User: Which surface of bacterial phosphopantetheine adenylyltransferase does this minibinder cover?
Target: MVIAIYPGRFDPVTNGHLDITRRAAALFERLVVAVYDLPPQSCLFSTEERVSLFRQAVAEMPNVEVEAFQGLTVEFARLKGAQVLVRGIRAVTDFEAEFSMALMNKKMAPELESVFLMTSLEHLFVSGQRIREVASLGYDVSALVPPHVAEALRRKFGRP
Starting binder: GSKVRVRAVPHKQLLQGPLKDPNMIQMLLPAPDGRDIVVRIKDPELAKRLLELFRRLAKDKSLSAQEIAERLAKAAEDEDDVEIYVADDDQ

Modelled complex:
Amino acid sequence: MVIAIYPGRFDPVTNGHLDITRRAAALFERLVVAVYDLPPQSCLFSTEERVSLFRQAVAEMPNVEVEAFQGLTVEFARLKGAQVLVRGIRAVTDFEAEFSMALMNKKMAPELESVFLMTSLEHLFVSGQRIREVASLGYDVSALVPPHVAEALRRKFGRP
Amino acid sequence: GSKVRVRAVPHKQLLQGPLKDPNMIQMLLPAPDGRDIVVRIKDPELAKRLLELFRRLAKDKSLSAQEIAERLAKAAEDEDDVEIYVADDDQ
Repeated sequence: MVIAIYPGRFDPVTNGHLDITRRAAALFERLVVAVYDLPPQSCLFSTEERVSLFRQAVAEMPNVEVEAFQGLTVEFARLKGAQVLVRGIRAVTDFEAEFSMALMNKKMAPELESVFLMTSLEHLFVSGQRIREVASLGYDVSALVPPHVAEALRRKFGRP
Repeated sequence: GSKVRVRAVPHKQLLQGPLKDPNMIQMLLPAPDGRDIVVRIKDPELAKRLLELFRRLAKDKSLSAQEIAERLAKAAEDEDDVEIYVADDDQ
């Protein structure tokens, strides 16, 4: 039984994140989406909101669970008995940092394997940060996130 | 013979456990025909070049995963420590 961890900020979850999630859920027997428990002032959505938004998005995926965590990703993976860390590749410019982190994680926990999943081309250029930025300016993000996430963004910025 | 050969293997053979070389990572690249190209690679600069090539090739929806993987393999043929597979669960 292979258990994989997909760690991230997910502020909020996007269609790109869900593309990675669906593909990882098809590859592994169990997937834990691991939401960083970050200070509230550093995120648009609270940790509880980020977990809830993701859970709603994966409600039809029985082998996917969503959980907040603190501390080192490799320690959380050990707690869950996971063998794989899933990372998404959105753009080439982020790749060197992700590669370096994967090598560090292997040094700390040699039993964990990092698997990089490239998003499909239609999701390739959109980050959570970019979505937060354009939503704050009033742009309609309904093509980039699930409907319930688009609604949550509108409420956060006081828009109808 | 080329040092890099493209092979078609099921996903579970590629994802069974830690890679033997601790400095290698795995990338799964979604080809237009719905199959994944799996690249195991040690050099991040080469990995970036292969990702860029993949992105250009994948815009051509007529190319199969095998055809894209073969072009990636050719681009990496003079490099050590690269493995390229097509993940194919239909076998």

Model: It covers a largely hydrophobic patch of strand and helix. The binder's second strand pairs with the target's backbone at F116 and M118, its first helix lies over target V92, F95 and F99, and a loop reaches target L27, F28 and E113. All complexes here are modeled, and the outcomes are predictions drawn from them rather than measurements.

User: What does A47G do in the binder's first helix?

Model: It is predicted to strengthen binding. Alanine rests on target F95, which glycine only grazes, but binder I41 now meets F95 and F99, and P44 reaches F95. Removing the methyl may let these neighbors settle closer. This design becomes the reference.

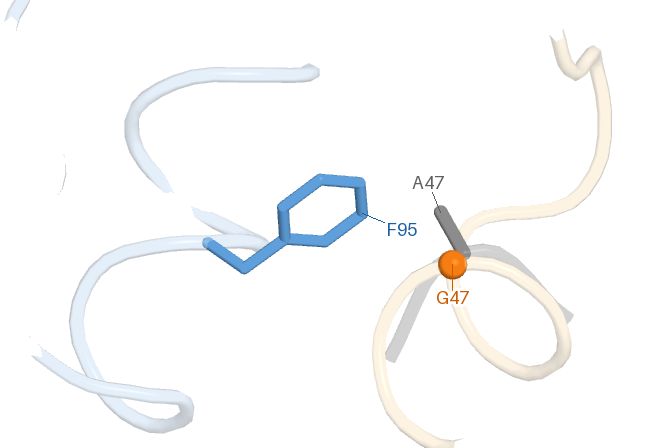
A47G beside target F95, with the old side chain gray, the new one orange and target residues blue. These views use one predicted model apiece and draw its polar contacts as dashes; only those that persist from model to model count as bonds in the text.

User: And L15P with N23D in the binder's loop?

Model: Predicted binding is much weaker. Leucine lies against target L27, F28 and V115, whereas proline just brushes F28, so lost hydrophobic cover is a plausible cause. Binder position 23 stays peripheral. The reference stands.

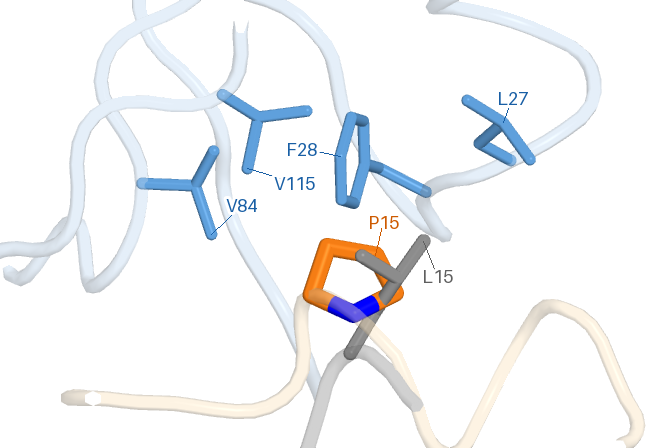
L15P with target L27, F28, V84 and V115.

User: What about I25V and Q26E in the second strand?

Model: The pair is predicted to bind far worse and is dropped. In the reference, I25 contacts target F95, F99 and F116, while Q26 pairs with the F116 backbone. The variant has no reliable placement, so its contacts cannot explain the result.

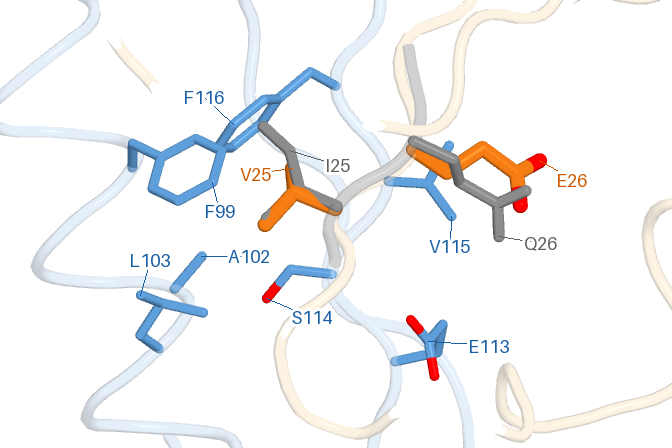
I25V and Q26E with target F99, A102, L103 and E113 through F116.

User: How do Q16F, P30R and G47A fare together?

Model: They are predicted to be very harmful, so none stays. Binder F16 finds target V2, and A47 touches F95 and F99, but I41 loses F95. Arginine trades proline's packing against target R23 and M118 for a positive charge near R23. Repulsion may contribute, though this step cannot isolate it.

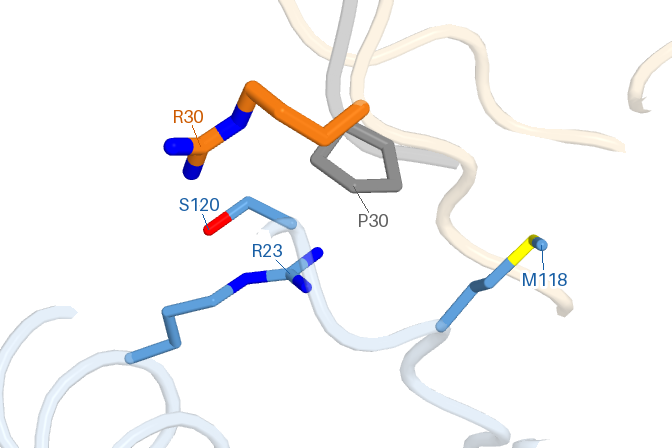
P30R with target R23, M118 and S120.

User: Next, G17P and P22D?

Model: Predicted binding is weaker, leaving the reference unchanged. Binder P17 gains target Q83 and E113, and D22 remains marginal. However, binder P18 leaves target E111, and L19 loses its packing and backbone hydrogen bond with E113. Moving the prolines may reshape the loop.

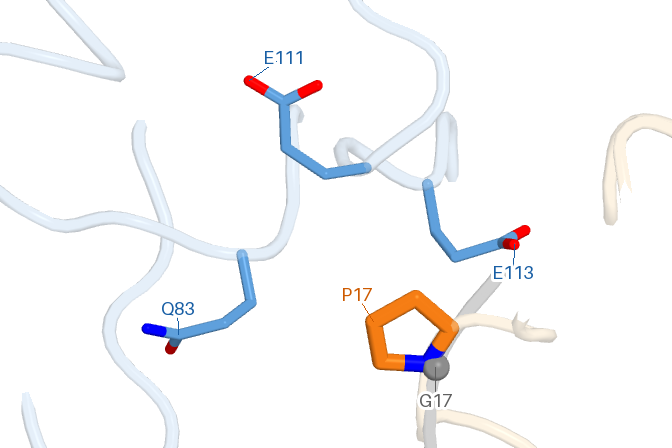
G17P with target Q83, E111 and E113.

User: What happens with M27I and P30Y?

Model: This step is predicted to weaken binding and is set aside. Isoleucine keeps target F95 and F116 but misses I89. Tyrosine keeps target R23 and exchanges M118 packing for a backbone hydrogen bond there and contact with T119. Either replacement could be responsible.

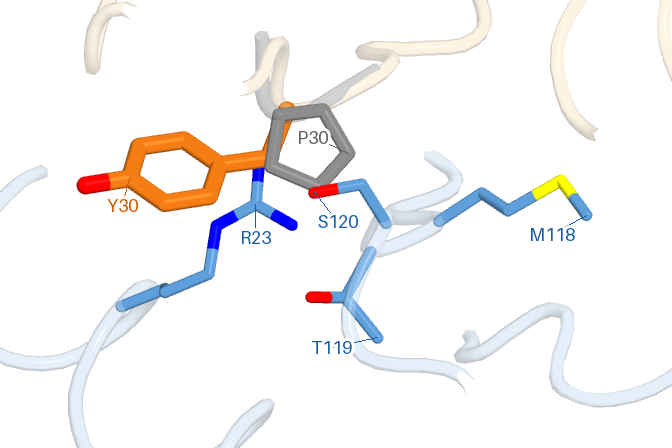
P30Y with target R23, M118, T119 and S120.

User: And L19F alone?

Model: It is predicted to bind much worse, so leucine stays. Phenylalanine gives up the packing and hydrogen bond at target E113, and a backbone bond to K106 appears instead. Binder L15, P18 and M24 also lose contacts, suggesting that leucine helps seat the whole loop.

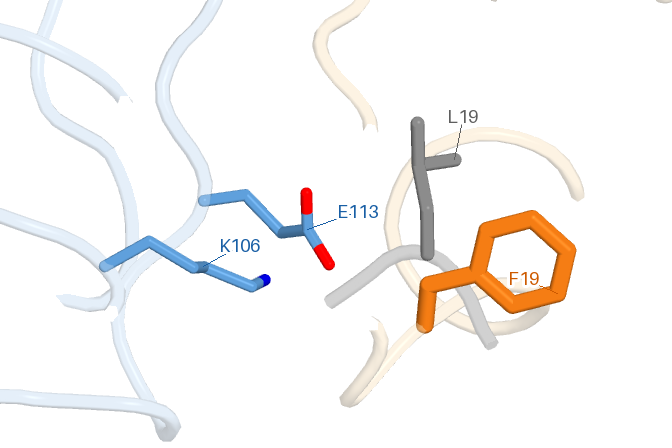
L19F with target K106 and E113.

User: What of L19Y, L29I and P30L?

Model: Predicted binding is far weaker, and the reference holds. Tyrosine touches target E113 without the hydrogen bond, and binder P18 again leaves E111. Binder I29 preserves contact with target M118, while L30 adds backbone bonds to M118 and S120. Those additions apparently fail to offset the losses.

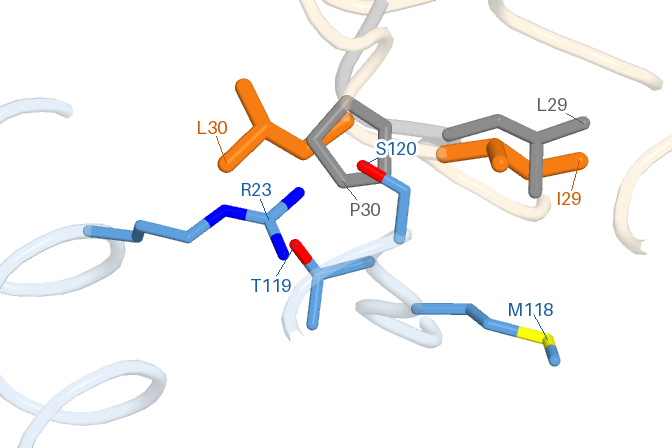
P30L and L29I with target R23, M118, T119 and S120.

User: How about L15A, I25V and K48Y?

Model: Together they are predicted to be very harmful and are discarded. Alanine picks up target V2 but loses L27 and V115, and valine loses F95. Tyrosine retains V92 but forfeits F95 and lysine's salt bridge to E96. Binder I41 and P44 also leave F95, so thinner hydrophobic cover may matter.

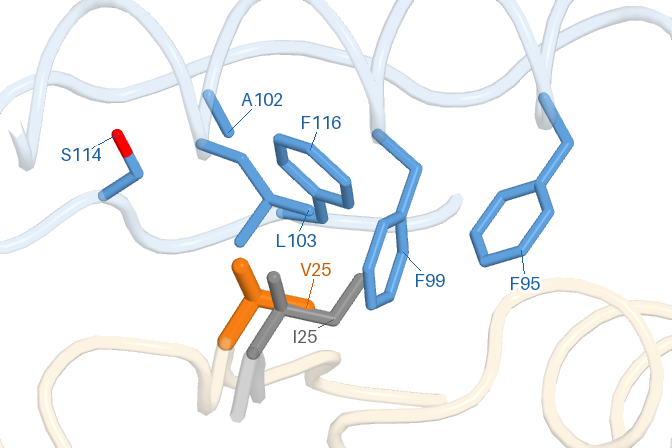
I25V with target F95, F99, A102, L103, S114 and F116.

User: What do M24L, E45H and R55I do?

Model: They are predicted to be helpful and form the new reference. Histidine removes a negative charge near target E96 and hydrogen-bonds to it. Isoleucine touches target M118, L121 and L124 as arginine does, but is better matched to their nonpolar character. Binder I25 gains target A102 and L103, while position 24 loses its backbone bond to K106 and several F95 contacts lapse. No single replacement can take the credit.

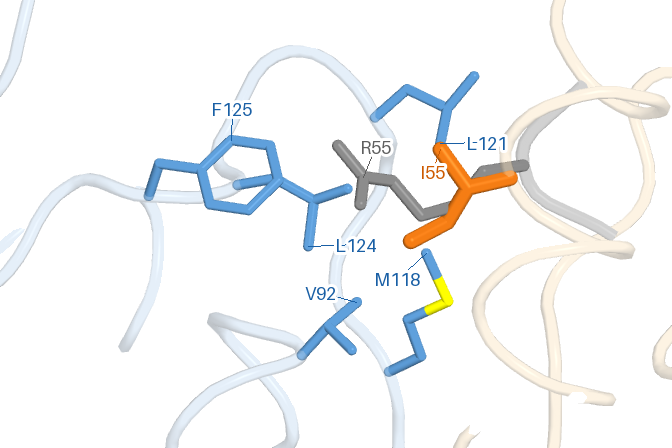
R55I with target V92, M118, L121, L124 and F125.

User: And L19E with E52R?

Model: That design is predicted to bind worse and is not kept. Binder position 52 touches target V92 either way. Glutamate at 19 loses its hold on target E113, and binder P18 leaves E111. Like charges may add to the cost of replacing leucine.

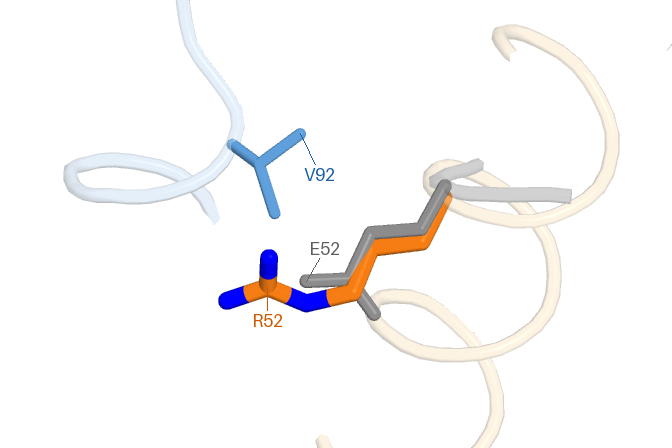
E52R with target V92.

User: What follows from I25W and A58M?

Model: Predicted binding is much weaker, so the reference remains. Tryptophan meets the same target residues as isoleucine, and methionine adds M118 to L121. Elsewhere, binder H45 loses its bond to target E96 and L51 leaves I89. The added bulk might shift the helix, but the contacts explain little of so large a drop.

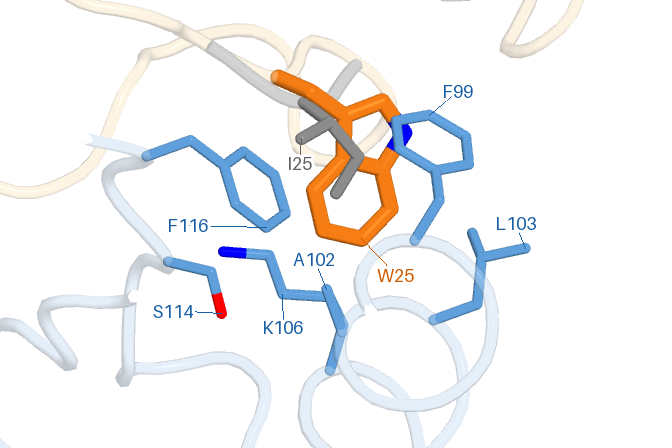
I25W with target F99, A102, L103, K106, S114 and F116.

User: How does L15F with M27T turn out?

Model: The pair is predicted to bind better and becomes the reference. Phenylalanine spans target L27, F28 and V115, where leucine in the preceding reference reaches only the first two. Threonine keeps F116 but releases I89 and F95, and binder I41 regains F95. The ring may fill its hydrophobic patch better, and threonine suits a strand, though their effects are not separated.

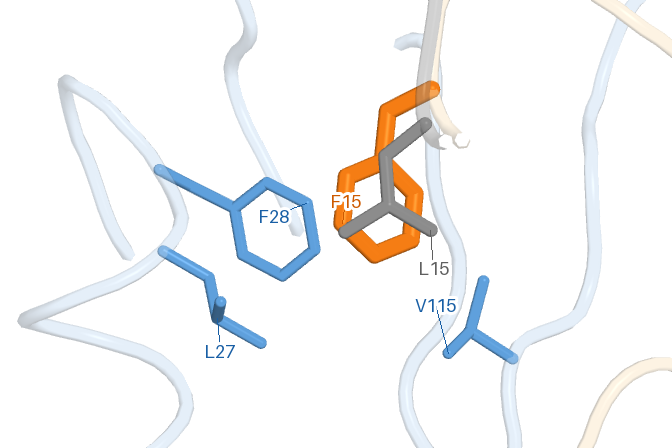
L15F with target L27, F28 and V115.

User: What about F15Y, P18A and K42R?

Model: They are predicted to weaken binding sharply, and none is carried forward. Tyrosine loses target L27, alanine loses E111, and binder position 42 still only skims F99. A hydroxyl may suit the nonpolar patch poorly, and removing proline may loosen the loop.

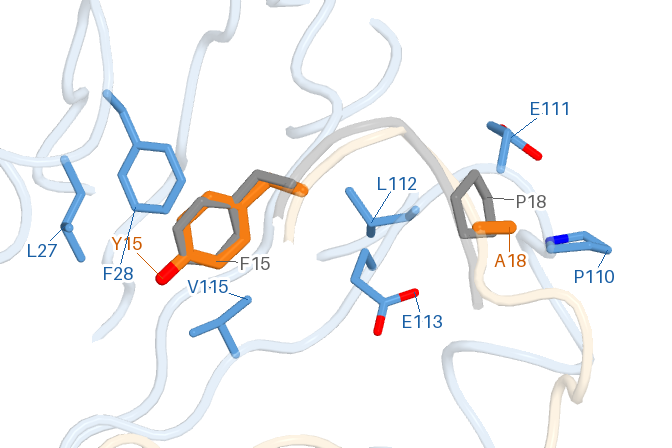
F15Y and P18A with target L27, F28, P110 through E113, and V115.

User: And H11V, P22D and I41W?

Model: Predicted binding is far weaker, so the reference is retained. Valine nearly loses histidine's contact with target L27, and aspartate lacks the backbone bond that proline makes to K106. Tryptophan touches target F95 and F99 just as isoleucine does, so any cost of its bulk is unclear.

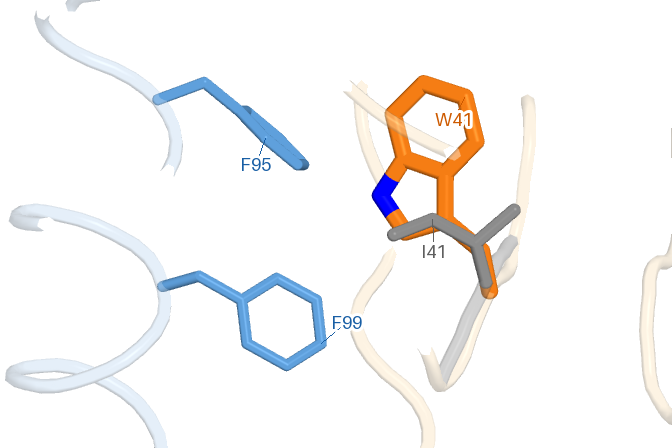
I41W with target F95 and F99.

User: What do T27M and G47V give?

Model: The combination is predicted to be harmful and is left out. Methionine recovers target I89 and F95, and valine also meets F95. Yet binder I41 loses F95 and F99, and I25 loses L103. As with alanine at 47, a side chain there may keep I41 away.

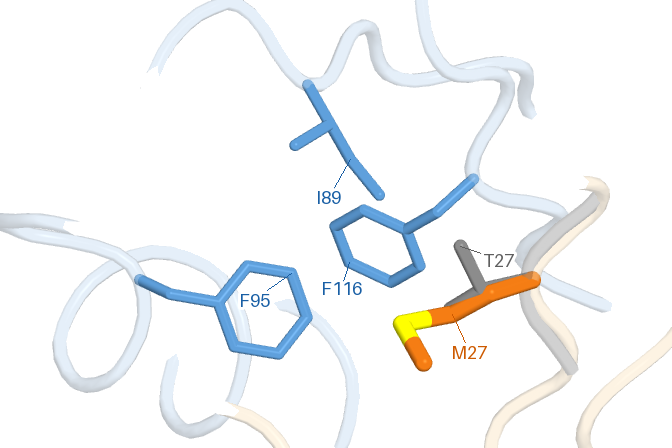
T27M with target I89, F95 and F116.

User: Which design comes out best?

Model: The one carrying L15F, M24L, M27T, E45H, A47G and R55I. It is predicted to bind far better than the start, with a confidently modeled interface in which binder L24 does show the backbone bond to target K106.
Final binder: GSKVRVRAVPHKQLFQGPLKDPNLIQTLLPAPDGRDIVVRIKDPHLGKRLLELFIRLAKDKSLSAQEIAERLAKAAEDEDDVEIYVADDDQ

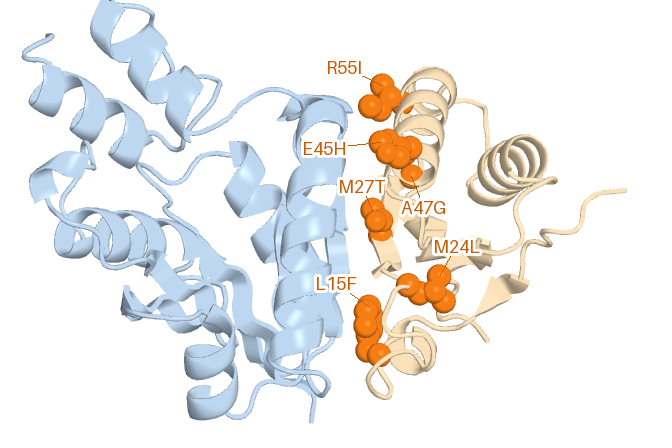
The final complex, with the target pale blue, the binder pale orange and side chains differing from the start as orange spheres.

User: So what does this target want from a binder?

Model: The predictions favor backbone pairing from binder positions 26 and 28 to target F116 and M118, flanked by hydrophobic packing. Binder I25 and I41 cover the region around target F95 and F99, with glycine at 47 and threonine at 27 apparently leaving room. Nonpolar binder L51, F54 and I55 cover target M118. In the loop, they favor phenylalanine at 15 against target L27, F28 and V115, proline at 18 against E111, and leucine at 19 against E113. At the edges, binder H45 complements target E96, while P30 and the acidic D36 meet R23.

They argue against replacing binder L19 or adding a side chain at 47. More tentatively, since these come only in combinations, they disfavor shrinking position 15, resizing I25, enlarging I41, replacing the prolines at 18, 22 or 30, and placing like charges near target R23 or E113.